The target is a BFN domain-containing protein from Thermoprotei, possibly a single domain of it: MGKMVKVVKIEAFLMPTPPYTPVISCYLEDGRQFNLYYVPYEVVIAINRIQGEDYDVDRESLFDILPMIAGEFKDALKARIKAVYIDGLNKRTMLYSATIEIKVNGAIIRRKMIPSHAIYLALLANTEVYVADELVKHQEKLSRTQR

The starting design is a 67-residue minibinder: RLSREELDALYRAEFRRILRQMFARVREIERNAKSEEERERLLAEVLRDFQEQMAELRKKYPEAFAQ

The two are predicted to dock like this:
Amino acid sequence: MGKMVKVVKIEAFLMPTPPYTPVISCYLEDGRQFNLYYVPYEVVIAINRIQGEDYDVDRESLFDILPMIAGEFKDALKARIKAVYIDGLNKRTMLYSATIEIKVNGAIIRRKMIPSHAIYLALLANTEVYVADELVKHQEKLSRTQR
Amino acid sequence: RLSREELDALYRAEFRRILRQMFARVREIERNAKSEEERERLLAEVLRDFQEQMAELRKKYPEAFAQ
């Protein structure tokens, strides 16, 4: 298992200049930052609602409906979701993946997820999020070469 | 003295305020720019200013990023 770095703050937003790219910024315990670009807009809205910013939308998404009907569901999520790790990169597609750890009947199972969806679940359940150190370093190298 | 949660809320409120200001500047540029070259230059300035203000905001609230 490679080195993991804890996420201490998450912000989901639209970049304020065209094309208004939806982004999740993960701020890490060691002062670095890891960004997810082109995340689903409805996930940005849902994360902001968890963080106390209400949005008026024409049509509610699944991410909006689930918390409405599942007040008790937050307690169940917290009991079952143990951690989220942003730990994969498919080099062909350049898509990141996350691993979610779920407790089921005393056992821990692991599933690969879309990172923005996994982050949403972790925030809803108030559960820890980590990023693989190698992914952070890889992203930092890309940022330097694109200056 | 403010709790970690209170500092987090102050940081987030200021972050949202910065975003609203940048979106307002972009709307004004889109409405008023007289050429594509002027538009692109002004939008690049907004992006640079946004990134600079986000860096400064993080320095202002270091406890909101502590473990």

The site on the target spans strands bearing Val8, Lys9, Glu11, Phe13, Leu14 and Tyr27, a loop from Met15 to Tyr20, and the nearby Glu29, Gln51 and Glu53. The binder meets it with two helices and a C-terminal tail.

All structures and outcomes here are computed predictions, untested by experiment. Each candidate is built from and compared with the template, the best design up to that point.

## Candidate 1

F15W/F23V/L43S is predicted to impair binding. Binder Trp15 keeps the phenylalanine's contacts with target Glu11 and Phe13 and adds a hydrogen bond to target Tyr27. However, where binder Phe23 lies against target Leu14, Pro16 and Tyr20, valine reaches only Pro16, and binder Ser43 gives up the leucine's contact with target Pro18. The loss of nonpolar cover on the loop probably outweighs the new bond.

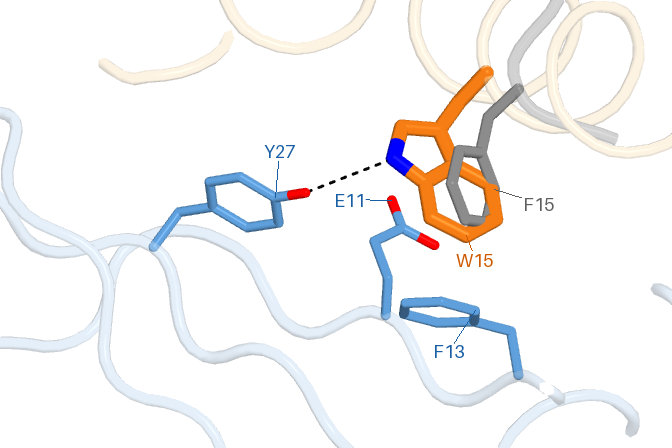
F15W beside target Glu11, Phe13 and Tyr27, with the old side chain gray, the new one orange and target residues blue. Throughout, dashed lines are the polar contacts of just the one model drawn; the description keeps to bonds found in a majority of the models.

## Candidate 2

M22K/E30A/F65Y makes predicted binding much weaker, leaving no reliable placement for the binder. In the template, binder Met22 rests on target Pro16, binder Glu30 grazes target Pro18, and binder Phe65 lies against target Lys9 and Tyr27. A charge beside the proline or a hydroxyl on the tail's ring could each be costly, but their effects cannot be separated.

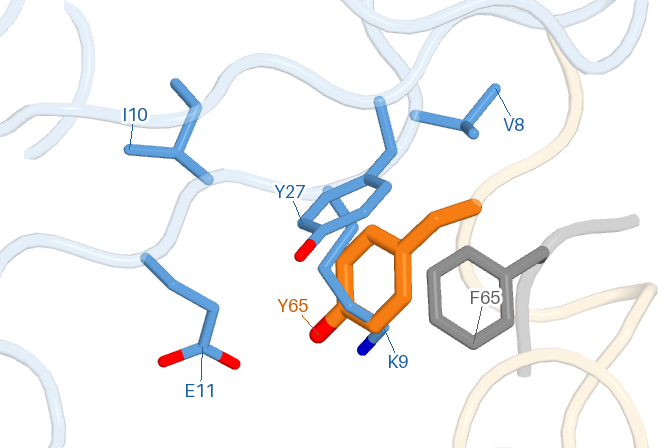
F65Y laid onto the template's pose, near target Lys9, Glu11 and Tyr27.

## Candidate 3

In our computational screen, R4H/R39K leaves binding about the same. Binder position 4 has no lasting target contact as arginine or histidine, and binder Lys39 loses only the arginine's faint touch on target Pro18. Neither arginine appears to matter much, and the template stands.

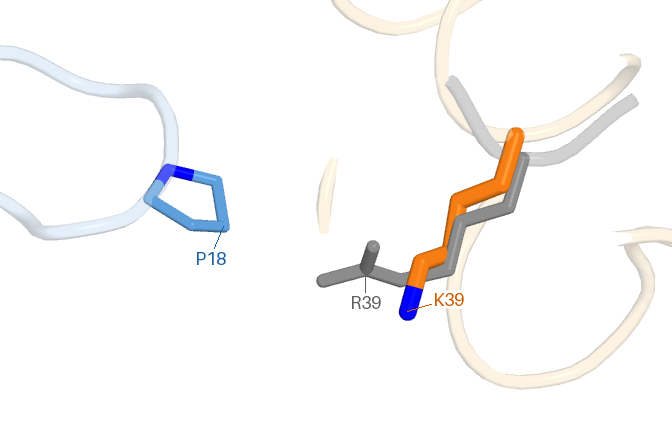
R39K near target Pro18.

## Candidate 4

A9T/R58K/K59A is not expected to move binding appreciably. Binder positions 9 and 59 stay clear of the target. On helix 2, binder Lys58 keeps the arginine's hydrogen bond to the backbone of target Gly31 but loses its packing against that residue and target Tyr27. Another long, positive side chain seems to suffice, though the swaps are not kept.

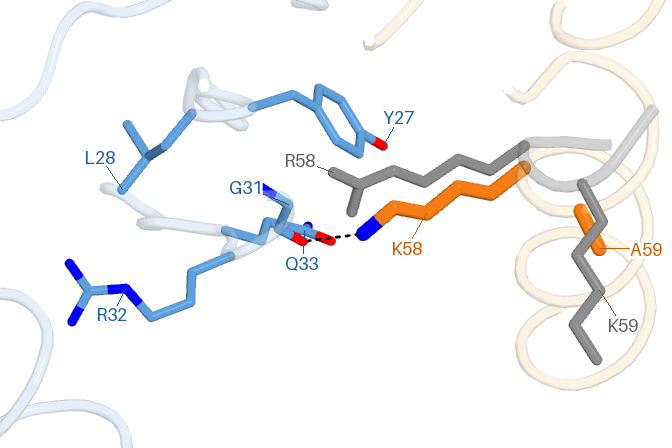
R58K and K59A, with target Tyr27, Gly31 and Gln33.

## Candidate 5

F23H/F65Y makes modelled binding far weaker. Binder His23 only brushes target Pro16 and Tyr20 and no longer reaches target Leu14, suggesting that a smaller, polar ring suits this nonpolar patch poorly. Binder Tyr65 holds target Tyr27 but loses target Lys9. F65Y also features in candidate 2, so it may share the blame.

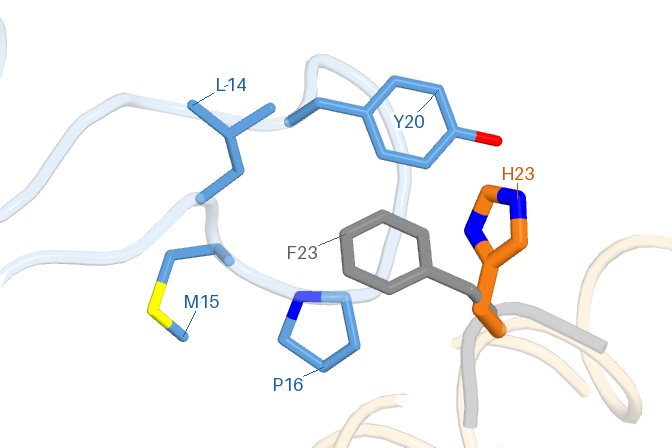
F23H facing target Leu14, Pro16 and Tyr20.

## Candidate 6

In the screen, Y11E/F15I/L47N is predicted to weaken binding sharply, and the complex has no dependable arrangement. The template's Tyr11 and Phe15 together cover target Lys9, Glu11 and Phe13, while its Leu47 skims target Met15 and Thr17. Removing both helix 1 rings and bringing an acid close to target Glu11 plausibly undoes the fit against the strand.

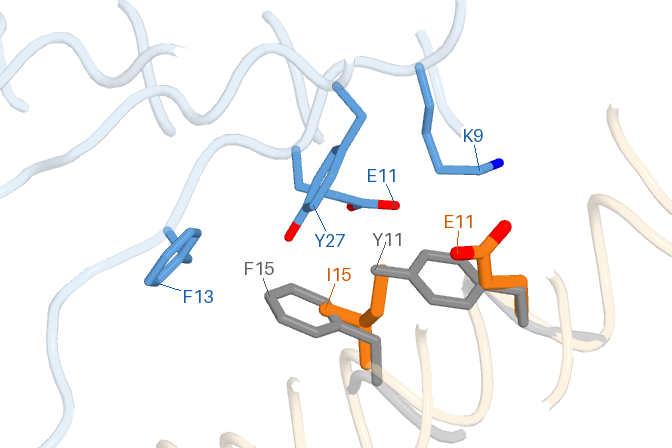
Y11E and F15I laid onto the template's pose, beside target Lys9, Glu11, Phe13 and Tyr27.

## Candidate 7

R16E/L43K/F50E is predicted to impair binding severely, with no settled binding position. Binder Arg16 normally forms a salt bridge with target Glu53 and a hydrogen bond to the backbone of target Gln51, so glutamate would bring repulsion instead. The other swaps put charges on nonpolar contacts: binder Leu43 meets target Pro18, and binder Phe50 meets target Phe13, Met15 and Pro16. Any of these could contribute.

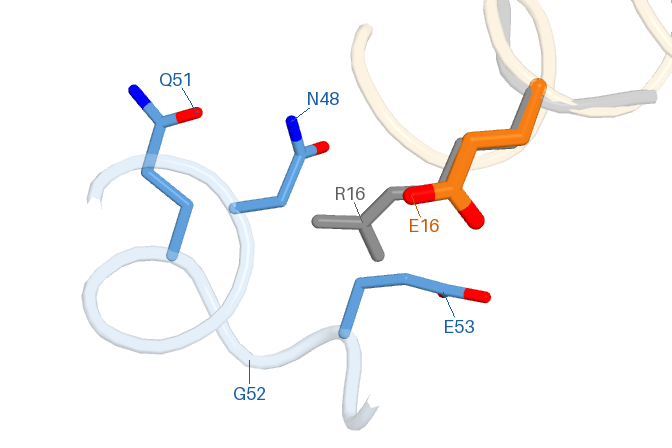
R16E laid onto the template's pose, near target Gln51 and Glu53.

## Candidate 8

M22I/E30Y makes predicted binding weaker. Binder Ile22 still touches target Pro16, and binder Tyr30 sits more fully on target Pro18 than the glutamate does, joined there by binder Val26. Yet binder Phe23, Val26 and Val46 lose target Leu14, Tyr20 and Thr17, respectively. The new side chains may shift the loop's seating, gaining at its tip while loosening its flanks.

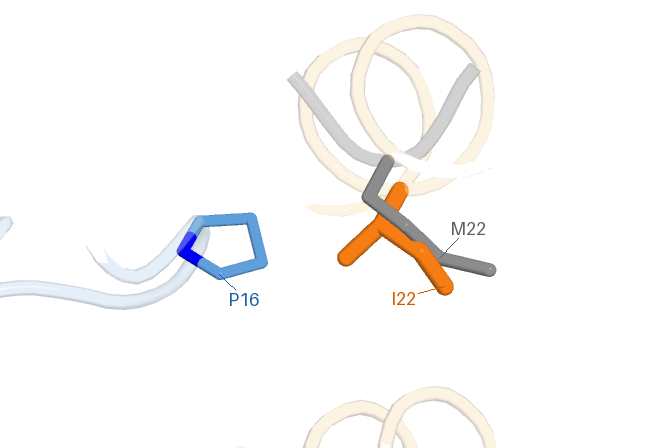
M22I against target Pro16.

## Candidate 9

In our computational screen, R12D/R16D weakens binding greatly, and the binder cannot be placed with any certainty. The template's Arg12 and Arg16, on helix 1, form salt bridges with target Glu11 and Glu53, respectively, and both contact target Gln51. Aspartates would set negative charge against those acids. Any relief from removing the like-charge pairing of binder Arg12 with target Lys9 apparently falls short.

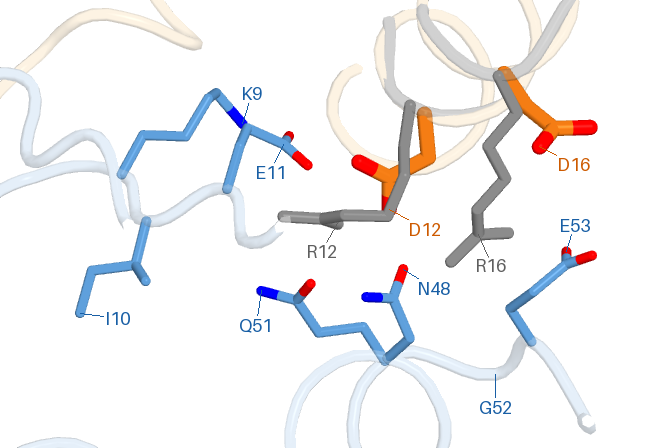
R12D and R16D laid onto the template's pose, near target Lys9, Glu11, Gln51 and Glu53.

## Candidate 10

L19F/F50D/R58Y is expected to impair binding heavily and yields no trustworthy complex. In the template, binder Leu19 and Phe50 converge from opposite helices on target Phe13 and Pro16. Aspartate would bury a charge there, and a larger residue at 19 might crowd the space. Binder Tyr58 also replaces the arginine that bonds to target Gly31, so no single cause is established.

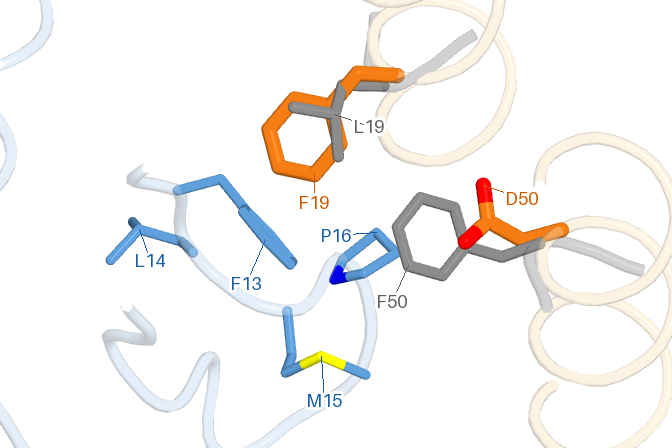
L19F and F50D laid onto the template's pose, beside target Phe13, Met15 and Pro16.

## Candidate 11

M22S/Q67P makes predicted binding stronger. Binder Ser22 retains the methionine's contact with target Pro16, so a long side chain seems unnecessary there. At the C-terminus, binder Pro67 settles against target Glu29, which the glutamine only grazes. Proline's rigidity may steady the tail, although neither swap is tested alone. Both enter the template.

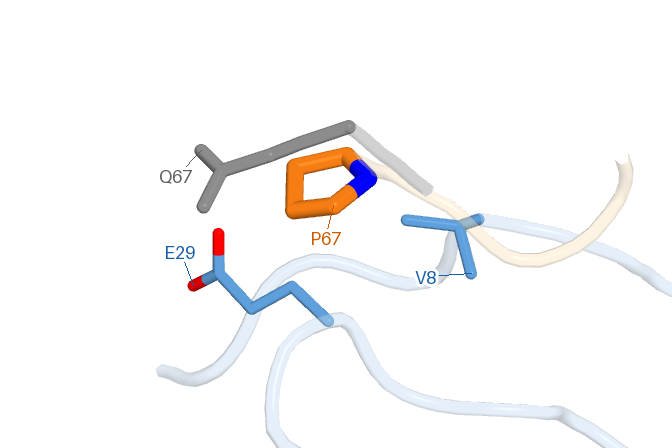
Q67P near target Val8 and Glu29.

## Candidate 12

In the screen, R1G/M54H/R58K is predicted to strengthen binding. On helix 2, binder Met54 merely skims target Tyr27, whereas histidine hydrogen-bonds to target Glu11 and rests against target Phe13. Binder Tyr11 also gains a hydrogen bond to that glutamate, while binder Phe23 loses target Leu14. Binder Lys58 keeps target Tyr27 but drops the bond to target Gly31, and binder position 1 stays out of contact.

A polar ring suits neighbouring acidic and aromatic residues, making histidine the likeliest contributor, though it is not isolated. All three swaps are carried forward.

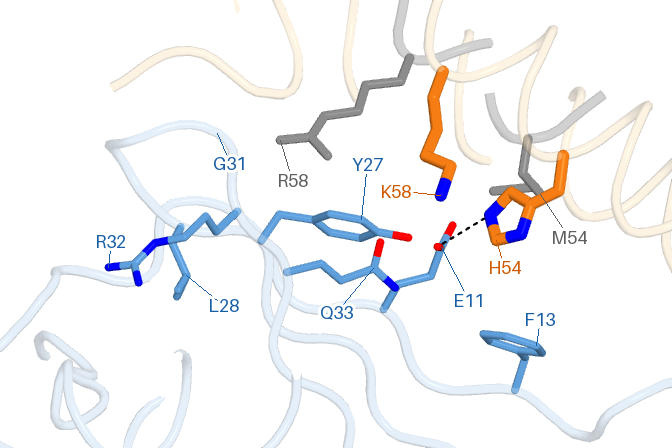
R58K and M54H, with target Glu11, Phe13, Tyr27 and Gly31.

## Candidate 13

Q51L/A64V has little effect on predicted binding. Binder position 51 only brushes target Met15 with either side chain. In the tail, binder Val64 meets target Lys9 more fully than alanine does, while binder Arg4 loses a hydrogen bond that the current template makes to the backbone of target Val8. These peripheral changes seem minor and are not adopted.

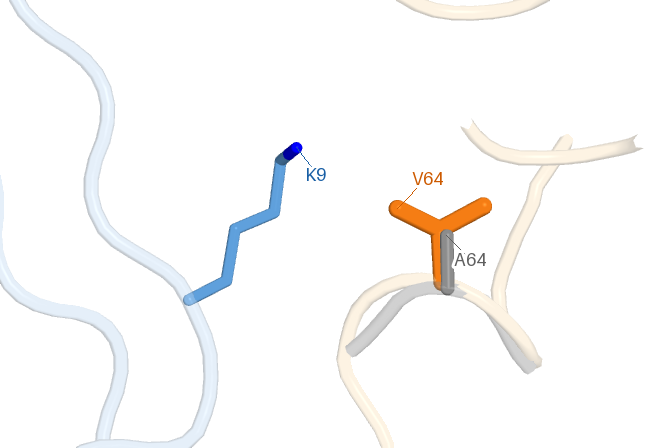
A64V beside target Lys9.

## Candidate 14

D8Q/K58V makes modelled binding much weaker. Neutral glutamine cannot keep binder Asp8's salt bridge with target Lys9, and the short binder Val58 no longer reaches target Tyr27. Binder Tyr11 leaves target Glu11 to hydrogen-bond with target Tyr27, and binder Arg12 gains bonds to target Glu11 and Gln51. This rearrangement apparently cannot replace what the two swaps remove.

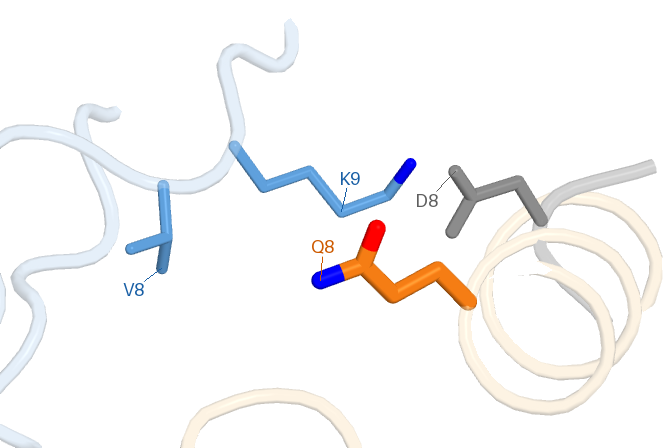
D8Q near target Val8 and Lys9.

## Candidate 15

In our computational screen, R4K/V26A leaves binding essentially unchanged. Binder Lys4 lacks the arginine's bond to target Val8. Binder Ala26 only grazes the loop where valine rests on target Thr17 and Tyr20, but binder Phe23 regains target Leu14, which may compensate. The template is retained.

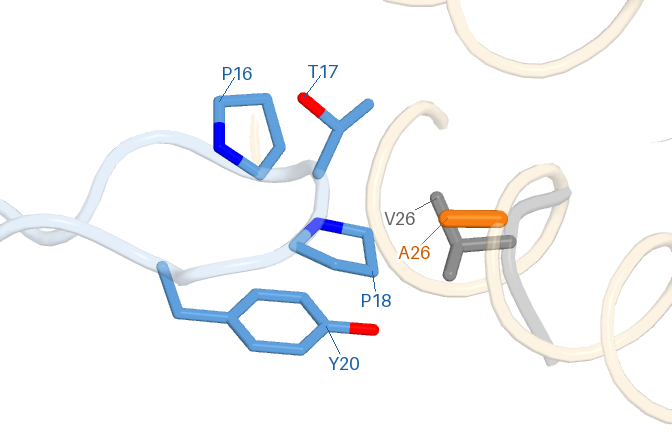
V26A facing target Pro16, Thr17, Pro18 and Tyr20.

## Candidate 16

R4K/E40D/A66Q is not expected to shift binding noticeably. The bond from binder position 4 to target Val8 again disappears, while binder Pro67 picks up a contact with that valine. Binder position 40 stays off the target, and position 66 only skims target Val8 before and after. The Arg4 bond looks dispensable, but the swaps offer no gain and are dropped.

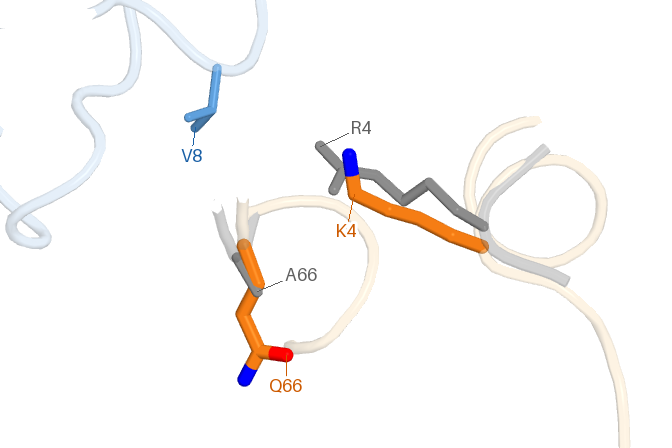
R4K and A66Q around target Val8.

## Candidate 17

F15Q/V26T/K58L makes predicted binding weaker. Binder Gln15 keeps target Glu11 but loses the phenylalanine's contact with target Phe13. Binder His54 also leaves that ring, and binder Leu19 leaves target Pro16. Binder Thr26 trades valine's contact with target Thr17 for a hydrogen bond to the backbone of target Pro16, while binder Leu58 still touches target Tyr27. The missing aromatic ring is a plausible cause, though the lost charge at 58 may also count.

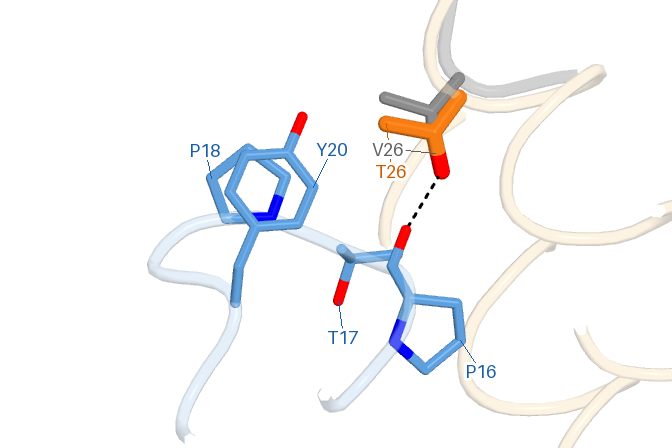
V26T beside target Pro16, Thr17 and Tyr20.

## Candidate 18

In the screen, V26T/Q51F is predicted to leave binding about level. Binder Thr26 again bonds to the backbone of target Pro16, and binder Phe51 takes over contact with target Met15 from binder Phe50. Binder Leu19 and His54 lose the same contacts as in candidate 17, this time without a net penalty. That points to F15Q or K58L as the earlier problem, unless Phe51 compensates here. The template is unchanged.

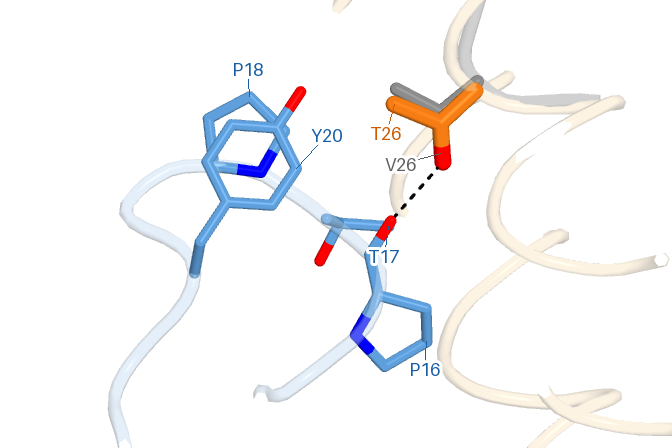
V26T with target Pro16, Thr17, Pro18 and Tyr20.

## The final design

The best design is candidate 12, which carries R1G/M22S/M54H/R58K/Q67P: GLSREELDALYRAEFRRILRQSFARVREIERNAKSEEERERLLAEVLRDFQEQHAELKKKYPEAFAP

It is predicted to bind far better than the starting design, and its interface is modelled with confidence.

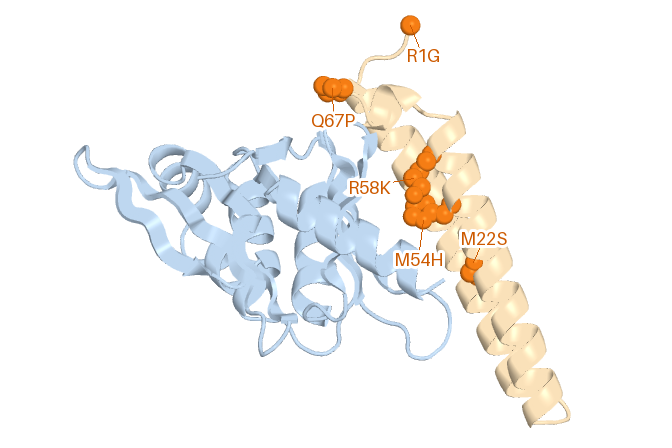
The final complex, with the target pale blue, the binder pale orange and side chains that differ from the start as orange spheres.

## What the target wants

Because swaps are tested in groups, preferences at single positions remain inferences. The predictions favor a nonpolar centre, with binder Phe15, Leu19 and Phe50 around target Phe13, and binder Phe23 and Leu43 on the target loop from Pro16 to Tyr20. Binder position 22 does well as a small serine, and position 26 tolerates alanine or threonine in place of valine.

Around this centre, they favor matched polar partners: binder Asp8 for target Lys9, binder Arg16 for target Glu53, and the hydrogen-bonding rings of binder Tyr11 and His54 for target Glu11. Binder position 58 fares best as lysine or arginine beside target Tyr27. In the tail, the favored residues are Phe65, against target Lys9 and Tyr27, and Pro67, against target Glu29.

The predictions disfavor designs with acids at binder positions 11, 12, 16 or 50, smaller or polar replacements for binder Phe15, Phe23 or Leu43, or tyrosine at binder position 65. Extra contacts at the rim bring no predicted benefit when established ones are lost in exchange.